# Fitting an antibody to the strands and loops of a biotin-requiring enzyme

This site asks a binder to satisfy two kinds of chemistry at once. Methionine, leucine, proline and aromatic side chains offer nonpolar surface to bury, but they lie among glutamates and polar backbone groups that need hydrogen-bond partners once water is displaced. The target is a biotin-requiring enzyme from Arthrobacter, possibly just one domain of it, and the binder is an antibody Fv.

Target sequence: MEILFPMMSGDPAEPGVLLEWRAPDGSAVAAYQVIAEVTVNKFDAEINTPVAGTLAWVVAEGDEVAQGAVIATIE

Starting heavy and light chains: VH: QVQLQESGPGLVKPSQTLSLTCSFSGFSSSSDYNEIGWIRQPSGKGLEWLAHILLGGDEGYNPSLKSRLTISKDTSKNQVSLKITSVTAADTAVYFCARRLYFMTGFSSWGQGTLVTVSS VL: DIQMTQSTSSLSASVGDRVTITCRASQSITGQLNWYQQKPGKAVKLLIMWTNNLHSGVPSRFSGSGSGTDYTLTISSLQQEDFATYFCQQYSNPTVTFGQGTKLEIK

This is the structural model for those sequences.
């Protein structure tokens, strides 16, 4: 399952940043576990995985990421 | 576009199980990212979230009601169902299903609601 | 769980008025705060996500603001179609919590 950067602002062209991974690349994660922290403009958010599985990072910490872009997969 | 429709029994006797079905349509090829939630509203009162289910994943329940609730999906029929056991008059309400995309926090599409009355 | 409180259950206002509806969280939240409009016999409408992000098709007279525990919905110039009940909602995955609602009535 693809995990997407949340649509946090009214301007979908406004970029976000992946601030921090809260779970290691390749690790097993539980449903609703916090896996990342992101920001758009002045809003920070925690990203929970909706599913259990093996986490694979698609972007790095500090990367500028488009809203709606894939940041991780859960297998 | 996205459409949701609730169906339910209208009238249920106390202590019985209430069964509700949400039929949905108009989802894109990303149907797995859709989350269907059940929200109820007693007459003249506010909205109470009951449960939700991600079509590509797992369910979540209102903790105060969890022991009485079961949500399930049948993606081949484009349906989500909710069961509420051991109903009382306090379960009399309009029951809505609503949809959001997982990566958006808001329920952007709602059904019109179905009234369920718990009465002898 | 985080409780959402709308301390005002109803407001009376006239067309053209500026209206502010408040919502308070029991603890600080990250701005995952949504606003909905409900009219009798109509489907509930999403107005605002993420405190101030207007949903597609929502008129620009609607705006949201807030941070921490205190959030507001503002209608800058009330129209006749805006008389409805307004709910705030926060999301702490997997839990969803609504405020009690504020009914906006014609004066």
């Amino acid at each position: 399952m693809e995990i997407l950067f949340p649509m946090m602002s009214g301007d979908p062209a406004e970029p976000g940043v992946l601030l921090e991974w809260r779970a290691p690349d390749g690790s097993a994660v539980a449903a609703y576990q916090v896996i990342a922290e992101v920001t758009v403009n002045k809003f920070d958010a925690e990203i929970n995985t909706p599913v259990a599985g093996t986490l694979a990072w698609v972007v790095a910490e500090g990367d500028e990421v488009a809203q709606g872009a894939v940041i991780a997969t859960i297998e | 576009q996205v459409q949701l429709q609730e169906s339910g029994p209208g009238l249920v006797k106390p202590s019985q199980t209430l069964s509700l079905t949400c039929s949905f349509s108009g989802f894109s090829s990303s149907s797995d990212y859709n989350e269907i939630g059940w929200i109820r509203q007693p007459s003249g009162k506010g909205l109470e979230w009951l449960a939700h289910i991600l079509l590509g994943g797992d369910e979540g329940y209102n903790p105060s009601l969890k022991s009485r609730l079961t949500i399930s999906k049948d993606t081949s029929k484009n349906q989500v169902s909710l069961k509420i056991t051991s109903v009382t008059a306090a379960d009399t309400a309009v029951y809505f299903c609503a949809r959001r995309l997982y990566f958006m926090t808001g329920f952007s599409s709602w059904g019109q609601g179905t009234l369920v009355t718990v009465s002898s | 769980d985080i409780q959402m409180t709308q301390s005002t259950s109803s407001l009376s206002a006239s067309v053209g008025d500026r209206v502010t509806i408040t919502c308070r969280a029991s603890q600080s939240i990250t701005g995952q705060l949504n606003w909905y409009q409900q009219k009798p016999g109509k489907a509930v409408k999403l107005l605002i996500m993420w405190t101030n992000n207007l949903h597609s098709g929502v008129p620009s007279r609607f705006s949201g603001s807030g941070s921490g525990t205190d959030y507001t919905l503002t209608i800058s110039s009330l129209q006749q179609e805006d008389f409805a009940t307004y709910f705030c909602q926060q999301y702490s995955n997997p839990t969803v919590t609504f405020g009690q609602g504020t009914k906006l009535e014609i004066k």

All structures and outcomes here come from computation rather than measurement, so real binding may differ. Numbering runs sequentially along each chain and follows no antibody scheme. Binder residues are marked heavy or light, and each trial edits the incumbent, meaning the best design so far.

In the starting model, heavy Y33, L54, Y102 and F103 together cover target M1, E2, L4 and P50. Light CDR-H2's counterpart, CDR-L2, lies against the target loop from M8 to G10 and the strand residues F43 and A45, while CDR-L3 reaches target Y32 and N48.

## Trial 1

Heavy S31E, M104G and G106Y: a worse binder, by prediction. Heavy S31 in CDR-H1 and G106 in CDR-H3 have no consistent target contact, and heavy M104 only grazes target M7, yet the variant cannot be placed reliably on the target. The contacts do not explain this. Adding one glycine to CDR-H3 and removing another may change the shapes the loop can adopt.

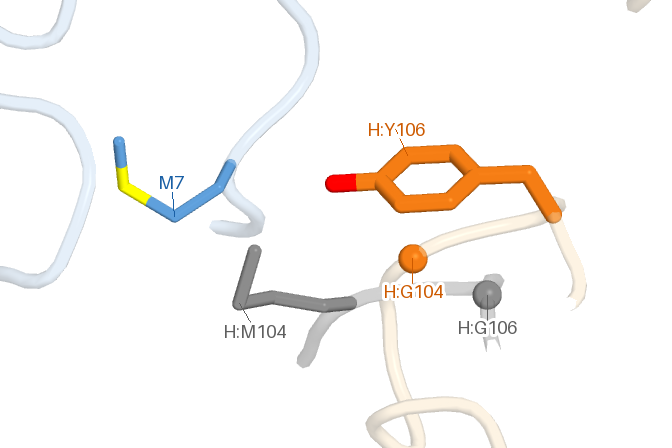
Heavy G106Y and M104G near target M7, with old side chains gray, new ones orange and target residues blue. Here and below, any dashes link polar atoms that lie close in one sampled model; the text follows the consensus of the predictions, so the two can differ.

## Trial 2

The mutant with heavy Y33K, heavy E59W and light N53L should bind the target less avidly than the incumbent. Heavy Y33 rests on target M1 and hydrogen-bonds to E2, while heavy E59 only brushes target Y32. Light N53 lies against target S9 and G10 and bonds to the S9 backbone, which a leucine side chain cannot do. No dependable binding arrangement emerges, perhaps because two polar attachments are disturbed together.

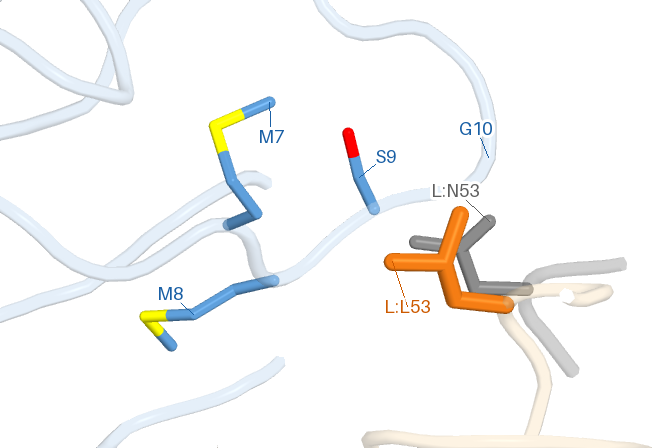
Light N53L beside target M7, M8, S9 and G10.

## Trial 3

The binder is changed by heavy D32N, heavy L54G and light N53D. What follows for predicted binding is impairment. Heavy D32 hardly reaches target M1, but heavy L54 in CDR-H2 covers target M1 and P50, and glycine has no side chain to do that job. Aspartate at light 53 keeps asparagine's shape but gives up its hydrogen-bond donor. Either loss could explain why the complex becomes uncertain.

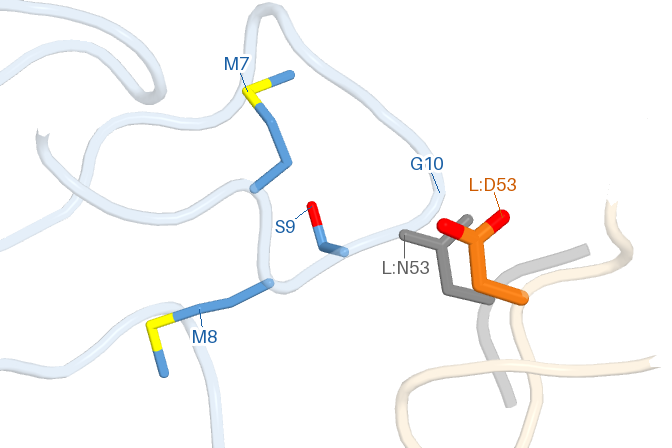
Light N53D next to the target loop from M7 to G10.

## Trial 4

Change: heavy G56N. Effect on the binder's modelled hold on the target: looser. Heavy G56 in CDR-H2 makes only glancing contact with target M1 and V51, yet this edit alone leaves the binder without a clear placement. The loop may need glycine's backbone freedom, or there may be too little room for a side chain.

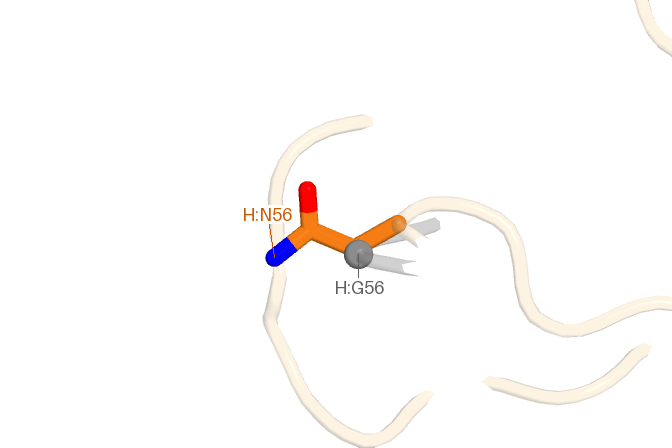
Heavy G56N, with no target residue close enough to be drawn.

## Trial 5

Heavy Y33E: a worse binder in the model. Glutamate removes the CDR-H1 ring that covers target M1, and it puts a negative charge where tyrosine was hydrogen-bonding to the acidic target E2. Lost packing and charge repulsion are both plausible causes, though there is no trustworthy complex in which to check them.

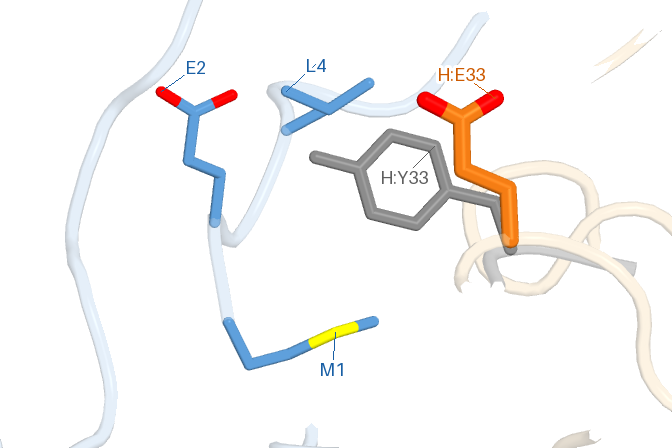
Heavy Y33E with target M1, E2 and L4.

## Trial 6

The mutant with heavy F103K and light N52D should bind less avidly than the incumbent. Heavy F103 in CDR-H3 sits against target L4, and light N52 against target F43. Both edits bring charge to nonpolar partners, where shedding water is costly. That may be why no convincing fit is found, but their effects cannot be separated.

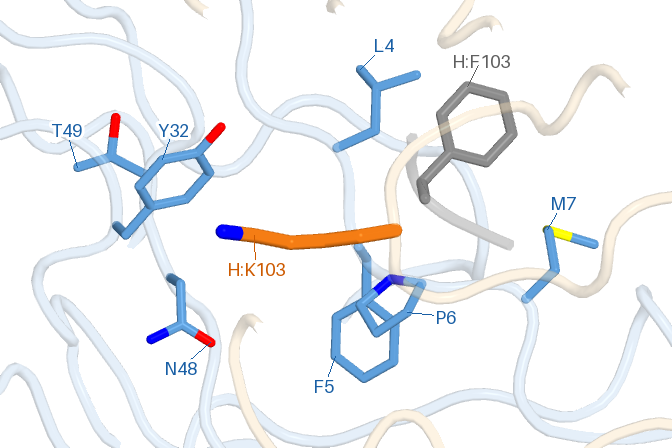
Heavy F103K laid onto the earlier design's pose, with target residues including L4, M7, Y32 and N48.

## Trial 7

The binder is changed by heavy D58G and F103W. What follows for computed binding is essentially no net effect. Tryptophan meets target L4 as phenylalanine does, suggesting room for a larger ring. Heavy 58 loses a backbone hydrogen bond with target Y32 and now only skims Y32 and P50, while heavy Y33 gains a bond to the target E2 backbone. Gains and losses may cancel, and the starting design remains the incumbent.

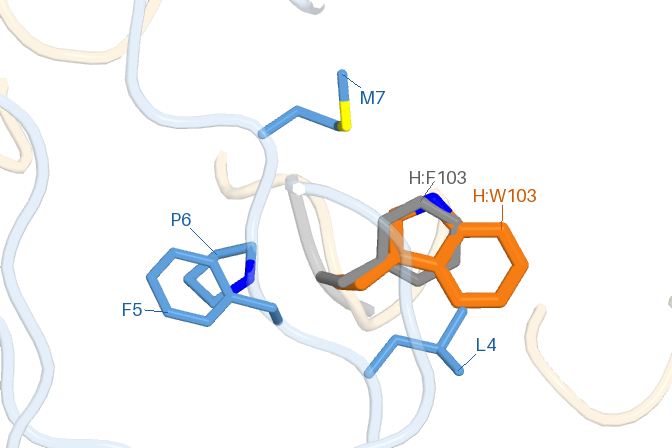
Heavy F103W beside target L4, F5, P6 and M7.

## Trial 8

Change: heavy G60A and light N93P. Effect on the binder's predicted hold: far tighter. Glycine at heavy 60 in CDR-H2 scarcely reaches target Y32, whereas alanine, with its added methyl group, settles against it. Proline at light 93 keeps the contact with target N48 and, next to light P94, probably stiffens CDR-L3.

Both edits restrict backbone motion, which could lower the cost of ordering the loops on binding. Neither is tested alone, so the gain belongs to the pair, and both are carried forward.

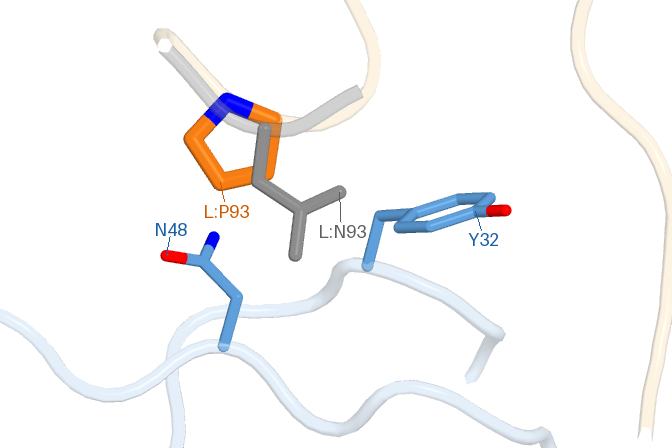
Light N93P with target Y32 and N48.

## Trial 9

Heavy G56I, heavy F103K and light P94D: a far worse binder, as modelled. In the new incumbent, heavy F103 touches target L4 and M7 and shares a backbone-to-backbone hydrogen bond with M7, while light P94 leans on target Y32. The edits put charges at both nonpolar contacts and add bulk at heavy 56, near target M1 and V51. Any of these could account for the lack of a well-defined complex.

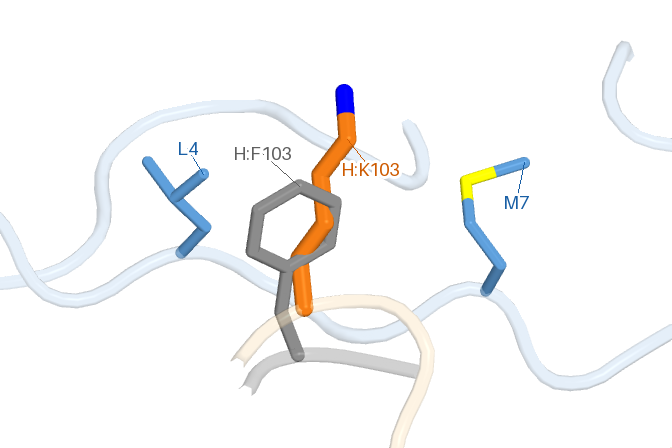
Heavy F103K near target L4 and M7.

## Trial 10

The heavy A60V and F103L mutant should bind far less avidly than the incumbent. Both edits stay hydrophobic, yet the binder no longer finds a reliable seat. Branched valine may crowd target Y32 where alanine fits, or leucine may suit target L4 and M7 less well than the flat ring does. Matching polarity is evidently not enough.

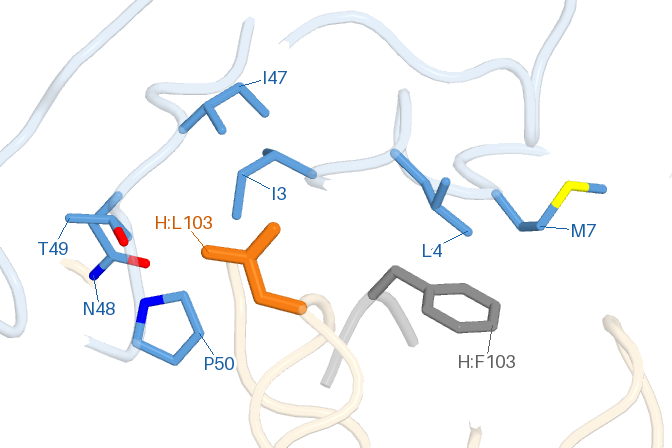
Heavy F103L among target residues including I3, L4, M7 and P50.

## Trial 11

The binder is changed by heavy F103P. What follows for predicted binding is little net effect. Proline keeps the contact with target L4 but loses the packing and backbone bond with M7. Heavy M104 also leaves target M7, and heavy Y102 loses its bond to the target E2 backbone.

In return, heavy Y102 reaches target L4, and heavy Y33 moves its hydrogen bond from the side chain of target E2 to its backbone. An aromatic ring at heavy 103 thus seems dispensable in this setting, although the edit is not kept.

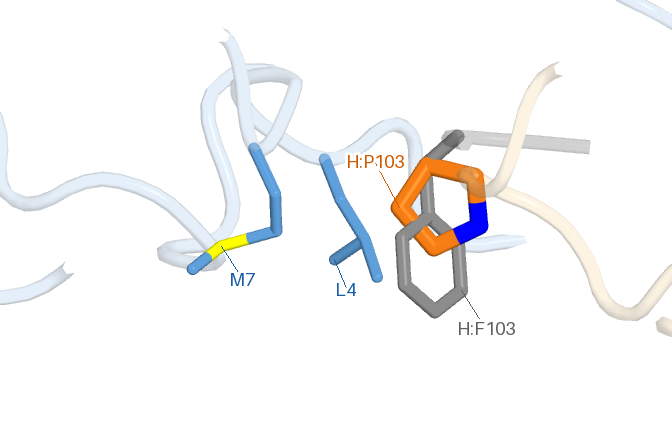
Heavy F103P beside target L4 and M7.

## Trial 12

Change: heavy E35D. Effect on the binder's expected hold: neither appreciably tighter nor looser. The glutamate only brushes target Y32, and the shorter aspartate has no lasting target contact. With the charge preserved, little appears to be at stake, and the incumbent stays.

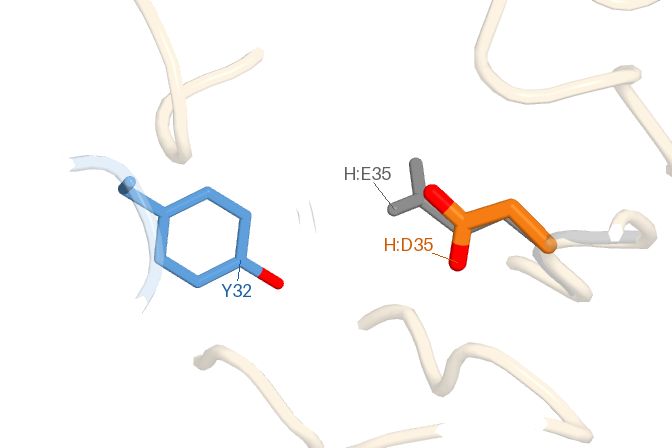
Heavy E35D with target Y32.

## Trial 13

Heavy S29F, D58T and M104Q: a better binder, by prediction. Heavy D58 only grazes target A31 and Y32 in the incumbent, but threonine rests against Y32 and hydrogen-bonds to the target P50 backbone. Its methyl and hydroxyl groups seem well matched to this mixed surface. Glutamine at heavy 104 trades contact with target M7 for contact with P6 and a bond to the L4 backbone. Heavy 29 has no consistent contact before or after.

The binder also shifts. Heavy Y33 gains a bond to the target E2 backbone, heavy Y102 moves from target P50 to L4, and heavy F103 leaves target L4 and picks up M1, which heavy L54 releases. No single edit can claim the gain, and all three are carried forward.

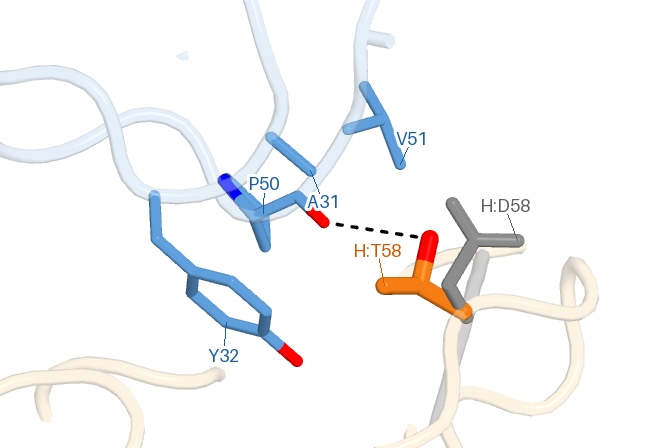
Heavy D58T with target A31, Y32, P50 and V51.

## Trial 14

The mutant with heavy F103S, light G31L and light Y91V should bind far less avidly than the incumbent. Heavy F103 by now spans target M1, I3, N48 and P50, whereas serine meets only L4. Heavy Y102 returns to target P50, losing its packing against L4 and its bonds to the E2 and L4 backbones.

Light 31 exchanges a faint contact with target D44 for packing against F43, and light 91 loses a marginal touch on target Y32. The CDR-H3 losses look the likeliest cause, though they are not isolated.

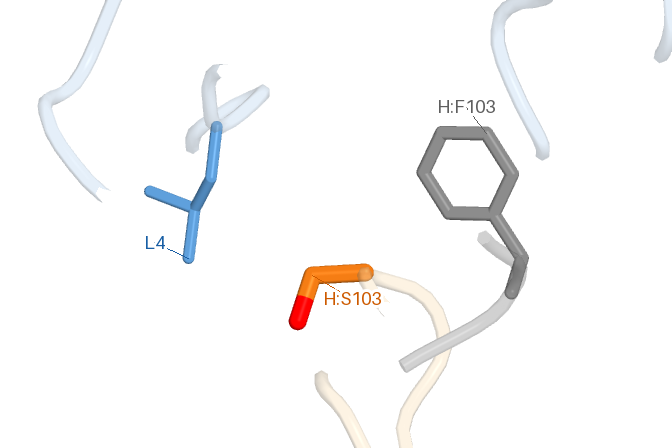
Heavy F103S near target L4, with the old binder laid onto the new pose.

## Trial 15

The binder is changed by heavy Y33H, heavy F103I and light P94V. What follows for modelled binding is severe impairment. Histidine covers target M1 and L4 and keeps the E2 backbone bond, but loses the bond to the E2 side chain. Isoleucine leaves phenylalanine's partners for target L4, P6 and M7, bonding to the M7 backbone, while valine still meets target Y32.

As the binder shifts, heavy Q104 loses target L4 and P6, and heavy Y102 swaps target L4 for P50. Heavy L54 regains target M1, and light N52 regains target F43. With so much exchanged, the contacts do not clearly explain the size of the drop.

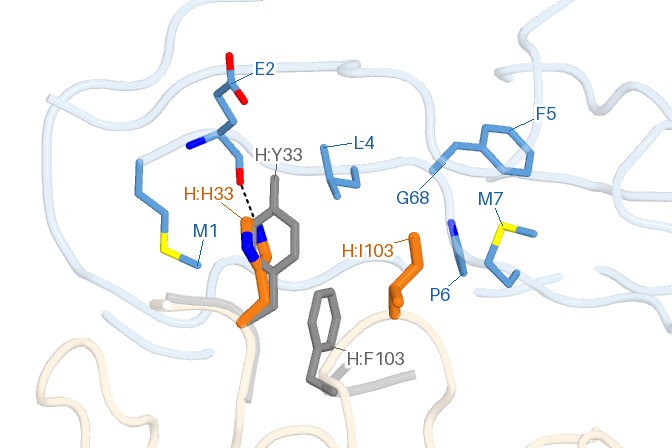
Heavy F103I and Y33H with target residues including M1, E2, L4 and M7, the old binder laid onto the new pose.

## Trial 16

Change: heavy L101I. Effect on the binder's computed hold: tighter. Neither residue makes steady contact with the target, so the effect is presumably indirect, with branching nearer the backbone reshaping CDR-H3. Heavy Y33 and F103 gain packing against target L4, and heavy Y102 against target P50.

Meanwhile heavy Y33 loses its bond to the target E2 side chain, and heavy Y102 its bonds to the target E2 and L4 backbones. Better nonpolar fit appears to outweigh those bonds, and the edit is kept.

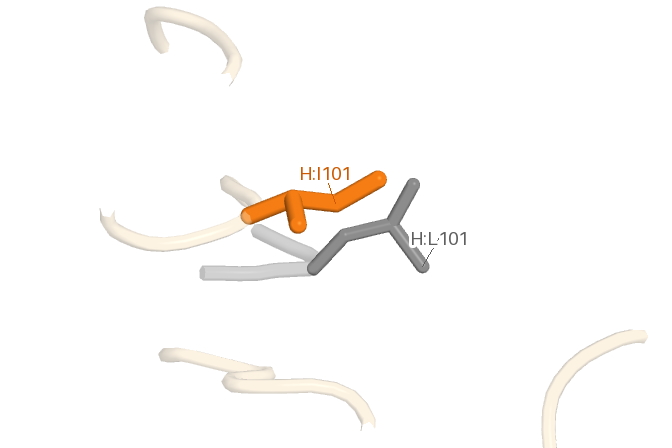
Heavy L101I, with no target residue near enough to be drawn.

## Trial 17

Heavy T58D, heavy Q104G and light T30N: a far worse binder in prediction. Aspartate replaces the threonine that engages target Y32 and P50, and glycine removes a side chain now resting on target M7. Light T30 in CDR-L1 lies against target E46 and hydrogen-bonds to both its backbone and its side chain, a fit asparagine may not reproduce. The variant has no credible placement, so the blame cannot be divided, and the incumbent stands.

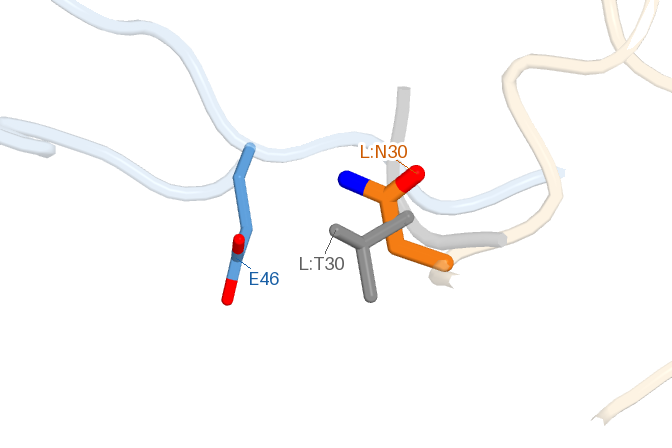
Light T30N beside target E46.

## What this target wants from a binder

The best design comes from trial 16 and is predicted to bind far better than the start, with a confidently modelled interface. It carries heavy S29F, D58T, G60A, L101I and M104Q, plus light N93P.

Final heavy and light chains: VH: QVQLQESGPGLVKPSQTLSLTCSFSGFSFSSDYNEIGWIRQPSGKGLEWLAHILLGGTEAYNPSLKSRLTISKDTSKNQVSLKITSVTAADTAVYFCARRIYFQTGFSSWGQGTLVTVSS VL: DIQMTQSTSSLSASVGDRVTITCRASQSITGQLNWYQQKPGKAVKLLIMWTNNLHSGVPSRFSGSGSGTDYTLTISSLQQEDFATYFCQQYSPPTVTFGQGTKLEIK

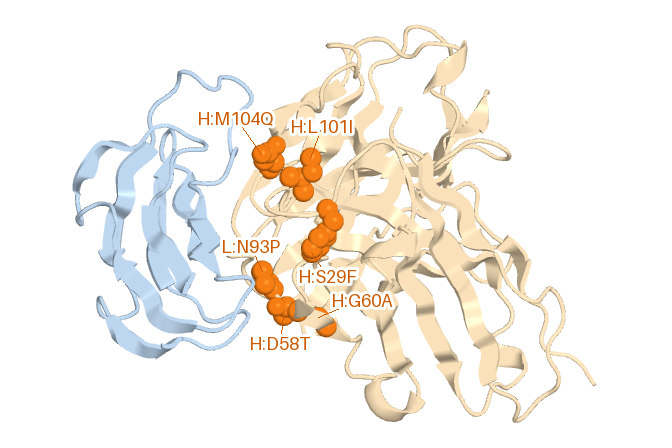
The whole final complex, with the target pale blue, the binder pale orange and side chains that differ from the start as orange spheres.

The predictions favor nonpolar cover over target M1, I3, L4 and P50, supplied by heavy Y33, L54, Y102 and F103 and apparently supported by isoleucine at heavy 101. Phenylalanine is not the only option at heavy 103, since proline and tryptophan (the latter alongside another edit) are tolerated in earlier backgrounds. Around target Y32, the favored side chains are compact: threonine at heavy 58, alanine at heavy 60 and prolines at light 93 and 94. Light W50 adds a broad ring against target P6, M8, F43 and A45, and heavy Q104 rests on target M7.

Where the target exposes its backbone, the predictions favor neutral hydrogen-bond partners: heavy Y33 at target E2, heavy T58 at target P50, light T30 at target E46 and light N53 along target M7 to G10.

Single edits argue against glutamate at heavy 33 and asparagine in place of heavy G56. Combined edits argue, less directly, against charges facing target L4, F43 or Y32, and against trimming heavy 54 or 104 to glycine. Overall, the models favor close nonpolar fit edged by uncharged polar groups.